Q: The target is the bromodomain of transcription initiation factor TFIID subunit 1 from japonica rice: KRHRGGEVELSNILEKIVDHLRTMSCSFLFRKPVTKKEAPDYFDIIERPMDLGTIRDKVRKMEYKNREDFRHDVAQIALNAHTYNLNRHPHIPPLADELLELCDYLLEES

The starting binder is an antibody Fv: VH: EVQLVESGAEVKKPGSSVKVSCKASGDTFSNYAYSWVRQAPGQGLEWMGGIALEDDVINYAQKFQGRVTITADESTSTAYMELSSLRSEDTAVYYCARGDLQDGWNGNFFANLGVWGQGTTVTVSS VL: QSALTQPASVSGSLGQSVTISCTGSSSNKDKLFDVSWYQQHPGKAPNLMIYDNKRSSGVSNRFSGSKSGNTASLTISGLQAEDEADYYCSSRNLFDQGVFGGGTKLTVL

Computed backbone of the complex, before any changes:
């Protein structure tokens, strides 16, 4: 199926945003999927895993219809970080909050 | 164990450029982030920019964007900072500093500077 | 002007405690993130004392950091003559650009 110009332009914008997010220090732990080796109980607690690599793949496949669907997946990263790290790693959820705040800033400027 | 050794003092004319080197020893060079911080006589510390080698990221303070270039040579374990279009107000001590990777977290490399070079004095005068 | 505000000077007597404040701006680019504290004696490079409210390796437990809202504090208890130095807070903004406070000169009386 051919993609319309608006869909291609949106994907180009979102790819620049996710690539920017992946270079930022706050994103270090969120660039790739959490593995069972790293956190054996992660998938027992987290229903919808999400990471910036997965988001980038979805951008390249043009799976986002609008900015809000993209933001929803970035917000999922933050939700997962808060959910899993409750009373485990108190420094991690604030990094995910920063990531989402930066995402909002970049989406606003696009 | 880890040391950062900077190049020697420089006297420069306005309009020229200076390139300061920072050689790291002790630990694996490419596993860290390196910042450049300057301090004019009687003034405070001013972050100029940094390079996070493993993450392949370079970032500059807005004030220096366009005038500063930060590079690294992994084969010699040396970071460099070049400042162009020098003015008298660029007279300062220029420090290199390494981000401390305490538990392997990268969240604040540019504000968590645990290892510092001795400083390089750059004097800009006509 | 620095994006992080510190008092220009503070003083305290030997054996007492002193607290140095560091206040960030409320703009979305100048939020107070991950505060560190540096001590600098005249003619020497800065020395990292506190990062993210934790003491750097080898730093006396007389030094402690805290943060509440947009203000971070460095507290030095049991003041000694060698604590007389300049103190800088540092943070980063949302774009990973480093920022230092203007510095505080501590005088030990």
């Amino acid at each position: 199926k051919r993609h319309r110009g608006g869909e291609v332009e949106l994907s180009n914008i979102l790819e620049k945003i996710v690539d920017h997010l992946r270079t930022m220090s706050c994103s270090f732990l969120f660039r790739k999927p959490v593995t069972k080796k790293e956190a054996p109980d992660y998938f027992d607690i987290i229903e919808r895993p999400m990471d910036l690599g997965t988001i980038r793949d979805k951008v390249r496949k043009m799976e986002y219809k609008n900015r809000e669907d993209f933001r929803h997946d970035v917000a999922q990263i933050a939700l997962n970080a808060h959910t899993y790290n409750l009373n485990r790693h108190p420094h991690i959820p604030p990094l995910a909050d920063e990531l989402l705040e930066l995402c909002d800033y970049l989406l606003e400027e696009s | 164990e880890v040391q950062l050794v900077e190049s020697g003092a420089e006297v420069k004319k306005p309009g020229s450029s200076v390139k300061v080197s920072c050689k790291a020893s002790g630990d694996t060079f490419s596993n860290y982030a390196y910042s450049w911080v300057r301090q004019a006589p009687g003034q405070g510390l001013e972050w100029m920019g940094g390079i996070a080698l493993e993450d392949d990221v370079i970032n500059y303070a807005q004030k220096f964007q366009g005038r500063v270039t930060i590079t690294a040579d992994e084969s010699t374990s040396t970071a460099y900072m070049e400042l162009s279009s020098l003015r008298s107000e660029d007279t300062a001590v220029y420090y290199c500093a390494r981000g401390d990777l305490q538990d392997g977290w990268n969240g604040n490399f540019f504000a968590n500077l645990g290892v510092w070079g001795q400083g390089t004095t750059v004097t800009v005068s006509s | 002007q620095s994006a992080l505000t510190q008092p220009a000077s503070v003083s305290g007597s030997l054996g007492q405690s002193v607290t140095i404040s560091c206040t960030g701006s409320s703009s979305n680019k100048d939020k107070l993130f991950d505060v560190s504290w540096y001590q600098q004696h005249p003619g020497k490079a800065p020395n990292l004392m506190i990062y993210d409210n934790k003491r750097s390796s080898g730093v006396s437990n007389r030094f402690s950091g805290s943060k509440s809202g947009n203000t971070a504090s460095l507290t030095i208890s049991g003041l000694q003559a060698e604590d007389e130095a300049d103190y800088y807070c540092s943070s980063r903004n949302l774009f990973d650009q480093g920022v230092f406070g203007g510095g505080t000169k501590l005088t030990v009386l």

Where do they meet?

A: At a largely helical site, where target Leu102 and Tyr105 offer hydrophobic surface beside acidic Glu98 and Glu101, with a second stretch around target Ser25. Numbering runs sequentially along each chain, not by an antibody scheme. All structures and effects on binding here are computed estimates, untested by experiment.

Q: Light Phe95 rests against target Leu102 and Tyr105. Is the Phe95→Ile mutant worse at binding than the starting design?

A: Yes, it is predicted to be worse. It has no reliable pose, so the cause is uncertain, but isoleucine branches close to the backbone and may fit poorly. The start remains the working design.

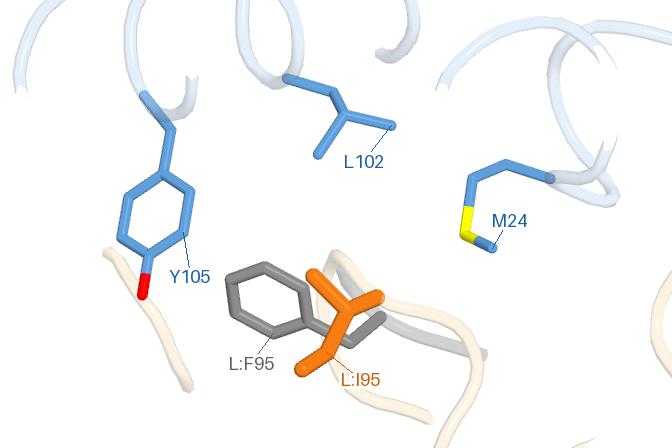
Light Phe95→Ile, with the old side chain gray, the new one orange, and target Met24, Leu102 and Tyr105 blue. The close-ups each come from a single predicted structure, whose polar contacts are dashed; the text follows the consensus of the predictions, so the two can differ.

Q: Light Asp96 lies against target Ser25, hydrogen-bonding to its side chain and backbone. Verdict on Asp96→Ile?

A: Detrimental, by prediction. The binding geometry is unresolved, but an isoleucine side chain cannot make either hydrogen bond, which plausibly explains the loss.

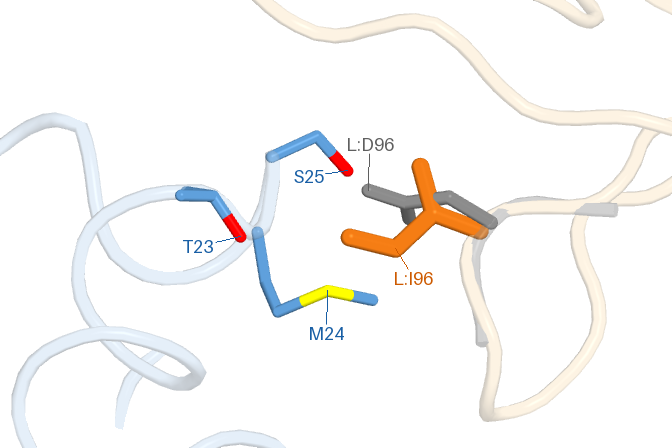
Light Asp96→Ile, overlaid on the earlier pose beside target Thr23, Met24 and Ser25.

Q: Light Lys31 forms a salt bridge with target Glu101, and light Leu94 touches target Glu101 and Leu102. What do Lys31→Tyr and Leu94→Ile together mean for engagement?

A: Probably weaker engagement, with no dependable pose. Losing the charge pair could be responsible, but this mutant cannot separate the two substitutions.

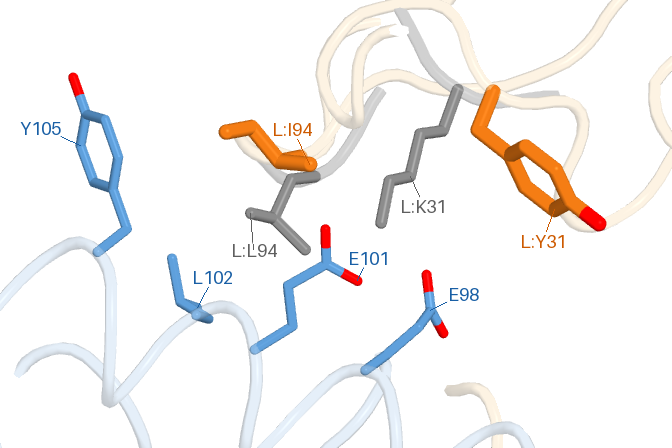
Light Lys31→Tyr and Leu94→Ile, overlaid on the earlier pose near target Glu98, Glu101, Leu102 and Tyr105.

Q: Heavy Gly104 has no stable contact, and light Asn28 only grazes target Glu101. Following Gly104→Tyr and Asn28→Arg, how does the binder compare with the working design?

A: It is predicted to bind far better, and both substitutions carry forward. Heavy Tyr104 lies against target Ser25 and Phe28 and hydrogen-bonds to target Arg31, while light Arg28 forms a salt bridge with target Glu108. Heavy Trp105 also gains contact with target Leu95, and heavy Phe109 with target Ser25. Added packing and charge pairing may both contribute.

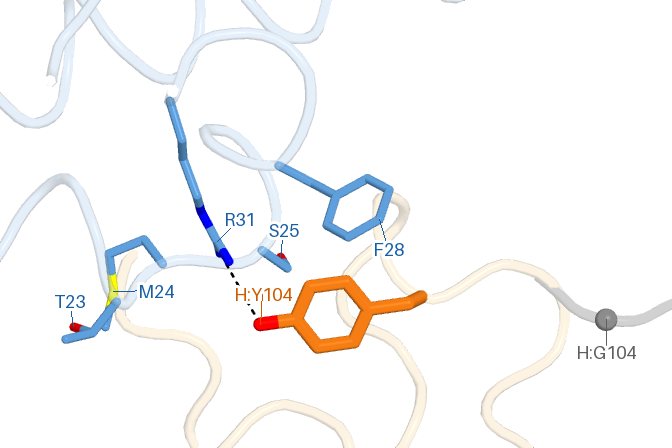
Heavy Gly104→Tyr near target Ser25, Phe28 and Arg31, with the old binder overlaid on the new pose.

Q: With heavy Tyr104 now meeting target Ser25, Phe28 and Arg31, does Tyr104→Lys weaken or strengthen binding?

A: It sharply weakens predicted binding. Of those partners, lysine keeps only Phe28, although heavy Trp105 picks up target Leu29. The ring's packing and the hydrogen bond are probably missed, and a positive charge may be unwelcome near target Arg31.

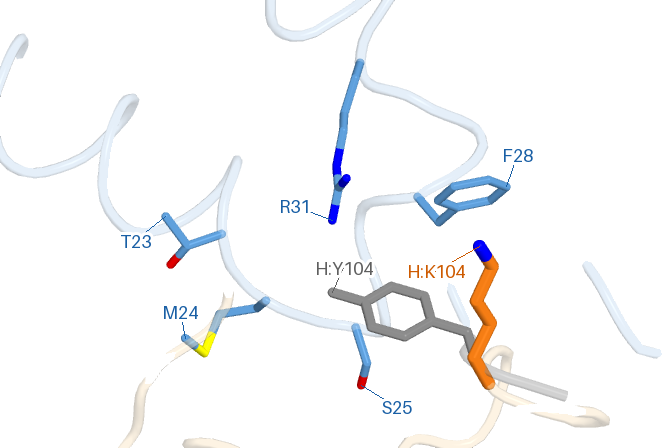
Heavy Tyr104→Lys beside target Ser25, Phe28 and Arg31.

Q: Heavy Trp105 sits against target Phe28 and Leu95. Is the Trp105→Gln mutant worse at binding than the working design?

A: Yes, far worse in the prediction. Glutamine makes no lasting contact, presumably because a smaller, polar side chain cannot cover these hydrophobic residues as the broad indole ring does.

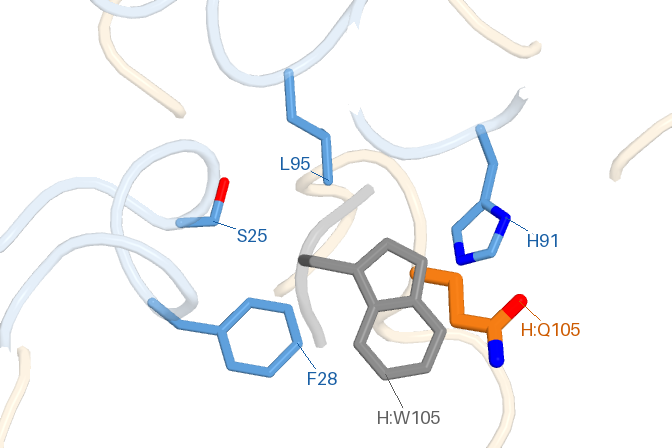
Heavy Trp105→Gln with target Ser25, Phe28, His91 and Leu95.

Q: Light Lys29 just brushes target Tyr105. Verdict on Lys29→Trp?

A: Strongly detrimental, as computed. No trustworthy pose emerges, and losing such a faint contact does not explain the drop. Tryptophan's fused rings may be too bulky here.

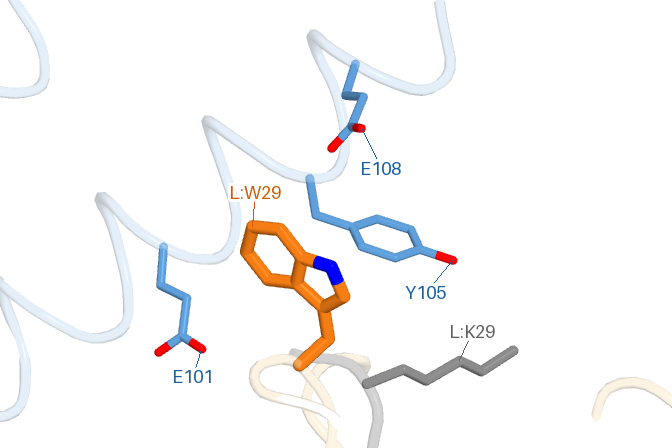
Light Lys29→Trp, overlaid on the earlier pose near target Glu101, Tyr105 and Glu108.

Q: Light Leu94 now nestles against target Glu98, Glu101 and Leu102. Predict the consequence of Leu94→Asn for engagement.

A: Probably weaker engagement. Asparagine only skims target Met24, Glu98 and Leu102, suggesting that a polar amide is a poor replacement for leucine's nonpolar packing.

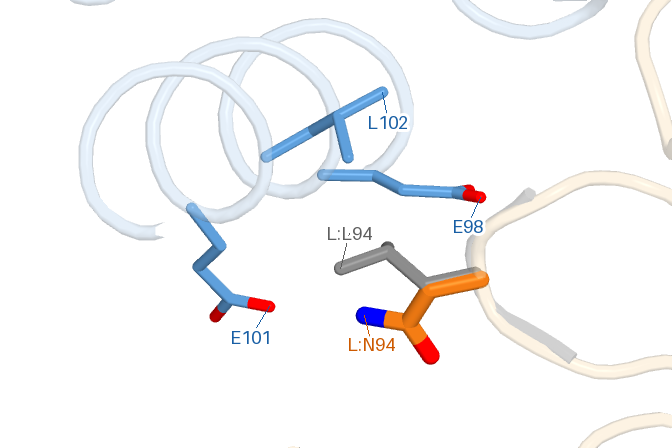
Light Leu94→Asn beside target Glu98, Glu101 and Leu102.

Q: Back to heavy Tyr104 and its contacts with target Ser25, Phe28 and Arg31. Following Tyr104→Asn, how does the binder compare?

A: It is expected to bind far worse than the working design, and its placement is uncertain. Asparagine can form hydrogen bonds, but probably lacks the reach and flat surface to serve all three partners.

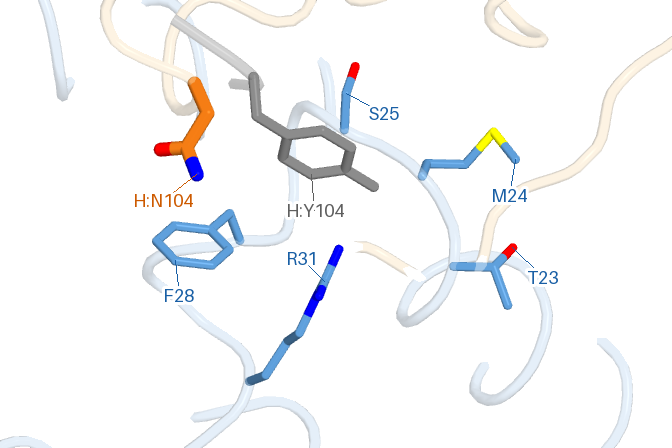
Heavy Tyr104→Asn near target Ser25, Phe28 and Arg31.

Q: Light Arg92 makes a salt bridge with target Glu98. Does Arg92→Thr weaken or strengthen binding?

A: It greatly weakens modeled binding, leaving no convincing pose. Short, neutral threonine cannot replace the bridge, and removing a positive charge may also leave nearby binder aspartates facing target Glu98 with less compensation.

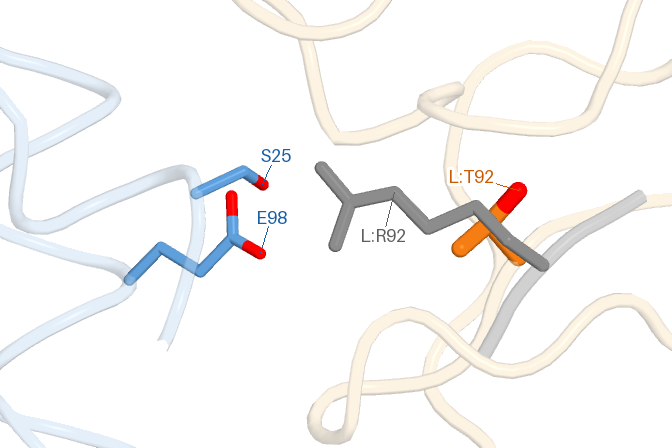
Light Arg92→Thr with target Ser25 and Glu98.

Q: Light Leu94 still contacts target Glu98, Glu101 and Leu102. Is the Leu94→Phe mutant worse at binding than the working design?

A: No, they are predicted to be comparable. Phenylalanine keeps the packing against target Glu101 and Leu102, so a larger hydrophobic group seems tolerated without adding anything. Leucine stays.

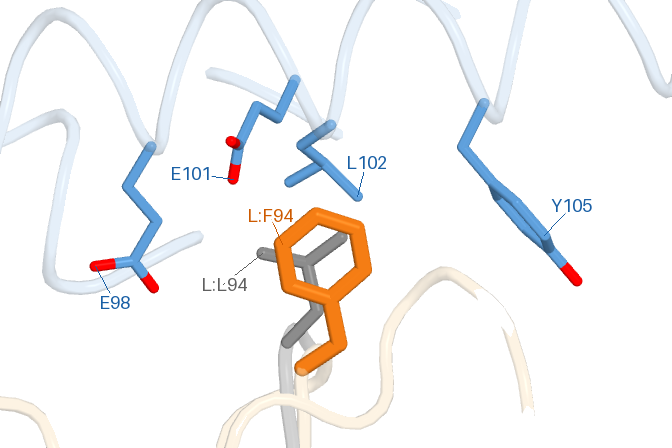
Light Leu94→Phe beside target Glu98, Glu101, Leu102 and Tyr105.

Q: Light Lys29 has only its glancing contact with target Tyr105. Verdict on Lys29→Tyr?

A: Neutral, by prediction, so lysine stays. Tyrosine lies against target Glu101, Tyr105 and Glu108 and hydrogen-bonds to the last. These added contacts do not explain the unchanged outcome, though giving up a positive charge near acidic residues might offset them.

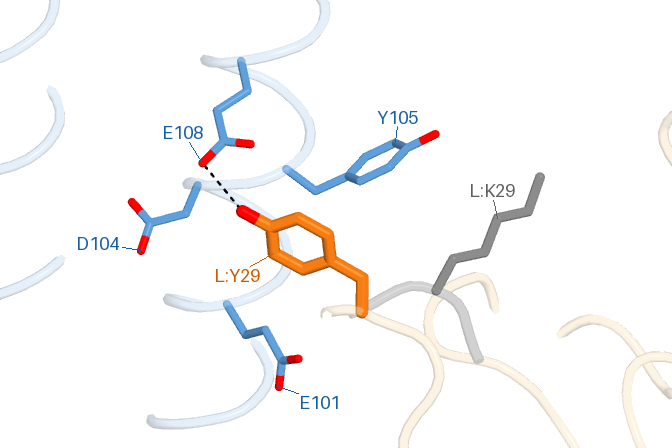
Light Lys29→Tyr near target Glu101, Tyr105 and Glu108, with the old binder overlaid on the new pose.

Q: Light Lys31 pairs its charge with target Glu101. Predict the consequence of Lys31→Thr for engagement.

A: Probably much weaker engagement. There is no reliable pose to inspect, but the lost salt bridge is the likely cause. That would also fit the earlier double mutant with tyrosine here.

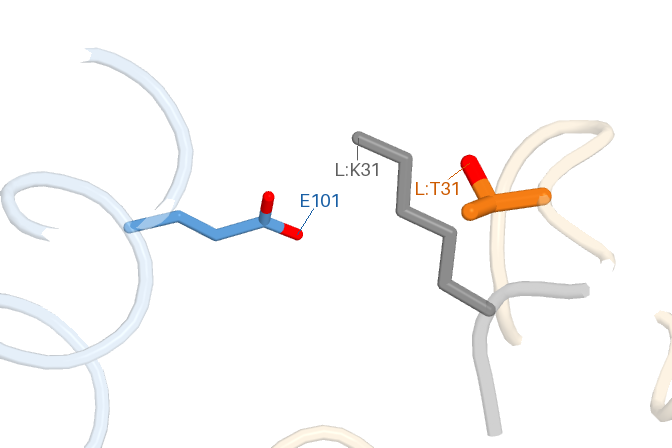
Light Lys31→Thr, overlaid on the earlier pose beside target Glu101.

Q: Heavy Asp55 scarcely reaches target Phe28. Following Asp55→Tyr, how does the binder compare?

A: It is predicted to bind better, and the substitution joins the working design. Tyrosine settles against target Phe28, which probably suits an aromatic neighbor better than a carboxylate. Elsewhere, light Lys29 gains packing with target Tyr105 and light Phe95 with target Met24, while heavy Trp105 loses target Leu95 and light Leu94 loses target Glu98.

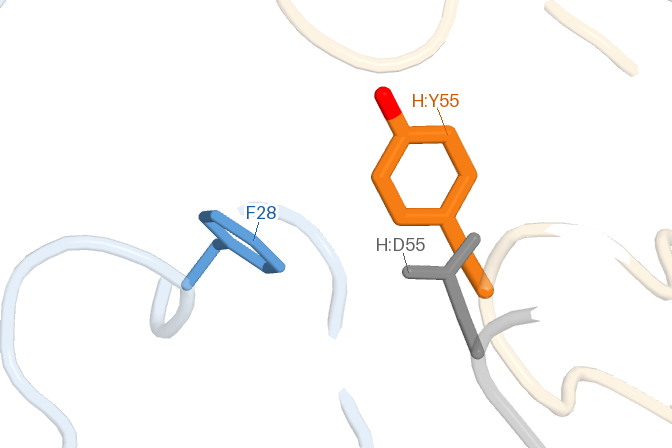
Heavy Asp55→Tyr beside target Phe28.

Q: Light Phe95 now touches target His20, Met24, Leu102, Tyr105 and Leu106. Does Phe95→Leu weaken or strengthen binding?

A: It strengthens predicted binding and is kept. Leucine retains only target Tyr105, so its own contacts do not explain the gain. However, light Arg28 gains packing with target Tyr105, light Lys31 with target Glu101, and light Asp96 with target Met24. Leucine may let its neighbors settle closer. Isoleucine's poorer showing could reflect its different branching or the earlier background.

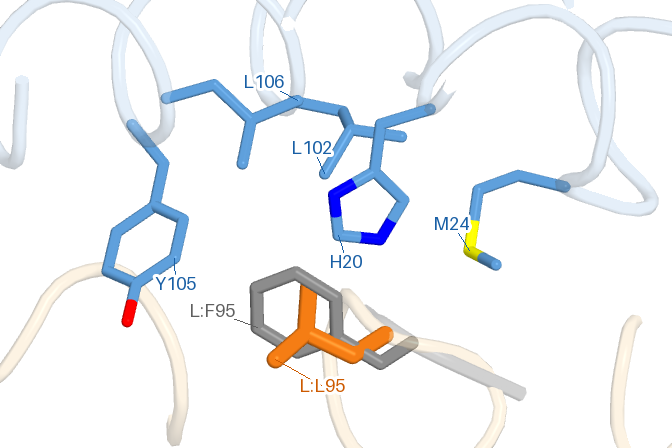
Light Phe95→Leu among target His20, Met24, Leu102, Tyr105 and Leu106.

Q: Heavy Phe109 leans on target Ser25. Is the Phe109→Leu mutant worse at binding than the working design?

A: Yes, it is computed to be far worse. Leucine holds no consistent contact, probably because it lacks the ring's reach. A new contact between light Arg28 and target Glu101 does not compensate.

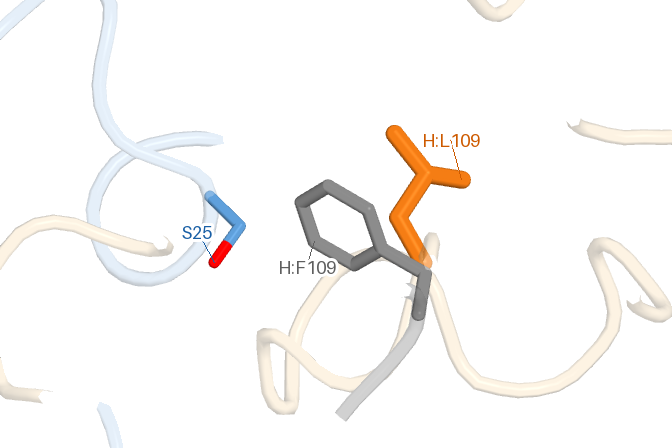
Heavy Phe109→Leu beside target Ser25.

Q: Light Leu94 now rests on target Glu101, Leu102 and Tyr105. Verdict on Leu94→Lys?

A: Strongly detrimental in the prediction. Lysine keeps only target Tyr105, and light Arg28 loses both that residue and its bridge to target Glu108. Heavy Trp105 trades target Phe28 for target Leu95, and the heavy Gly107 backbone gains a hydrogen bond to target Ser25. Despite the acidic surroundings, a charge in this nonpolar spot seems to shift the whole interface.

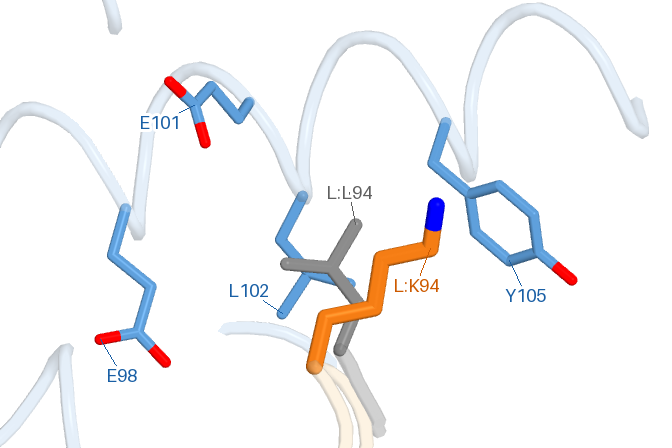
Light Leu94→Lys near target Glu98, Glu101, Leu102 and Tyr105.

Q: Which design ranks best overall?

A: The one combining heavy Asp55→Tyr and Gly104→Tyr with light Asn28→Arg and Phe95→Leu. It is predicted to bind far better than the start, with a confidently modeled interface.

Its sequence is: VH: EVQLVESGAEVKKPGSSVKVSCKASGDTFSNYAYSWVRQAPGQGLEWMGGIALEYDVINYAQKFQGRVTITADESTSTAYMELSSLRSEDTAVYYCARGDLQDYWNGNFFANLGVWGQGTTVTVSS VL: QSALTQPASVSGSLGQSVTISCTGSSSRKDKLFDVSWYQQHPGKAPNLMIYDNKRSSGVSNRFSGSKSGNTASLTISGLQAEDEADYYCSSRNLLDQGVFGGGTKLTVL

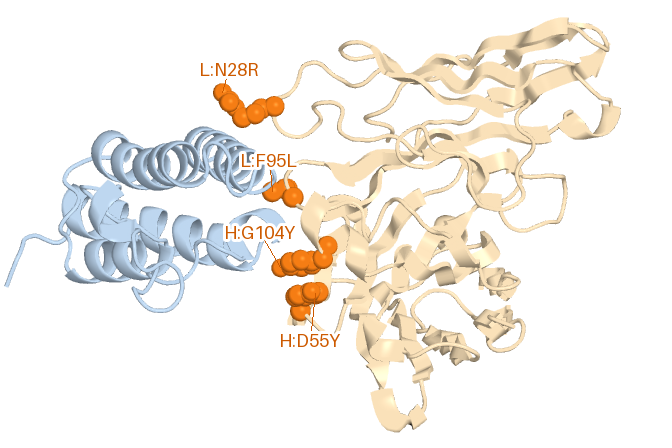
The final complex, with the target pale blue, the binder pale orange, and side chains that differ from the start as orange spheres.

Q: What does this target want from a binder?

A: Around target Ser25 and Phe28, the predictions favor aromatic side chains. Heavy Tyr55, Tyr104 and Trp105 gather on target Phe28, heavy Phe109 covers target Ser25, and heavy Tyr104 also hydrogen-bonds to target Arg31. Light Asp96 supplies hydrogen bonds to target Ser25.

Along the acidic helix, they favor well-placed positive charges: light Arg92, Lys31 and Arg28 opposite target Glu98, Glu101 and Glu108, respectively. Near target Leu102 and Tyr105, they favor hydrophobic groups of suitable shape, namely leucine or phenylalanine at light position 94 and leucine at light 95.

They disfavor replacing the heavy-chain rings with smaller or polar groups, removing the salt bridges or the light Asp96 hydrogen bonds, and placing asparagine or lysine at light 94, isoleucine at light 95 or tryptophan at light 29. More contacts at a single position do not by themselves mean better predicted binding.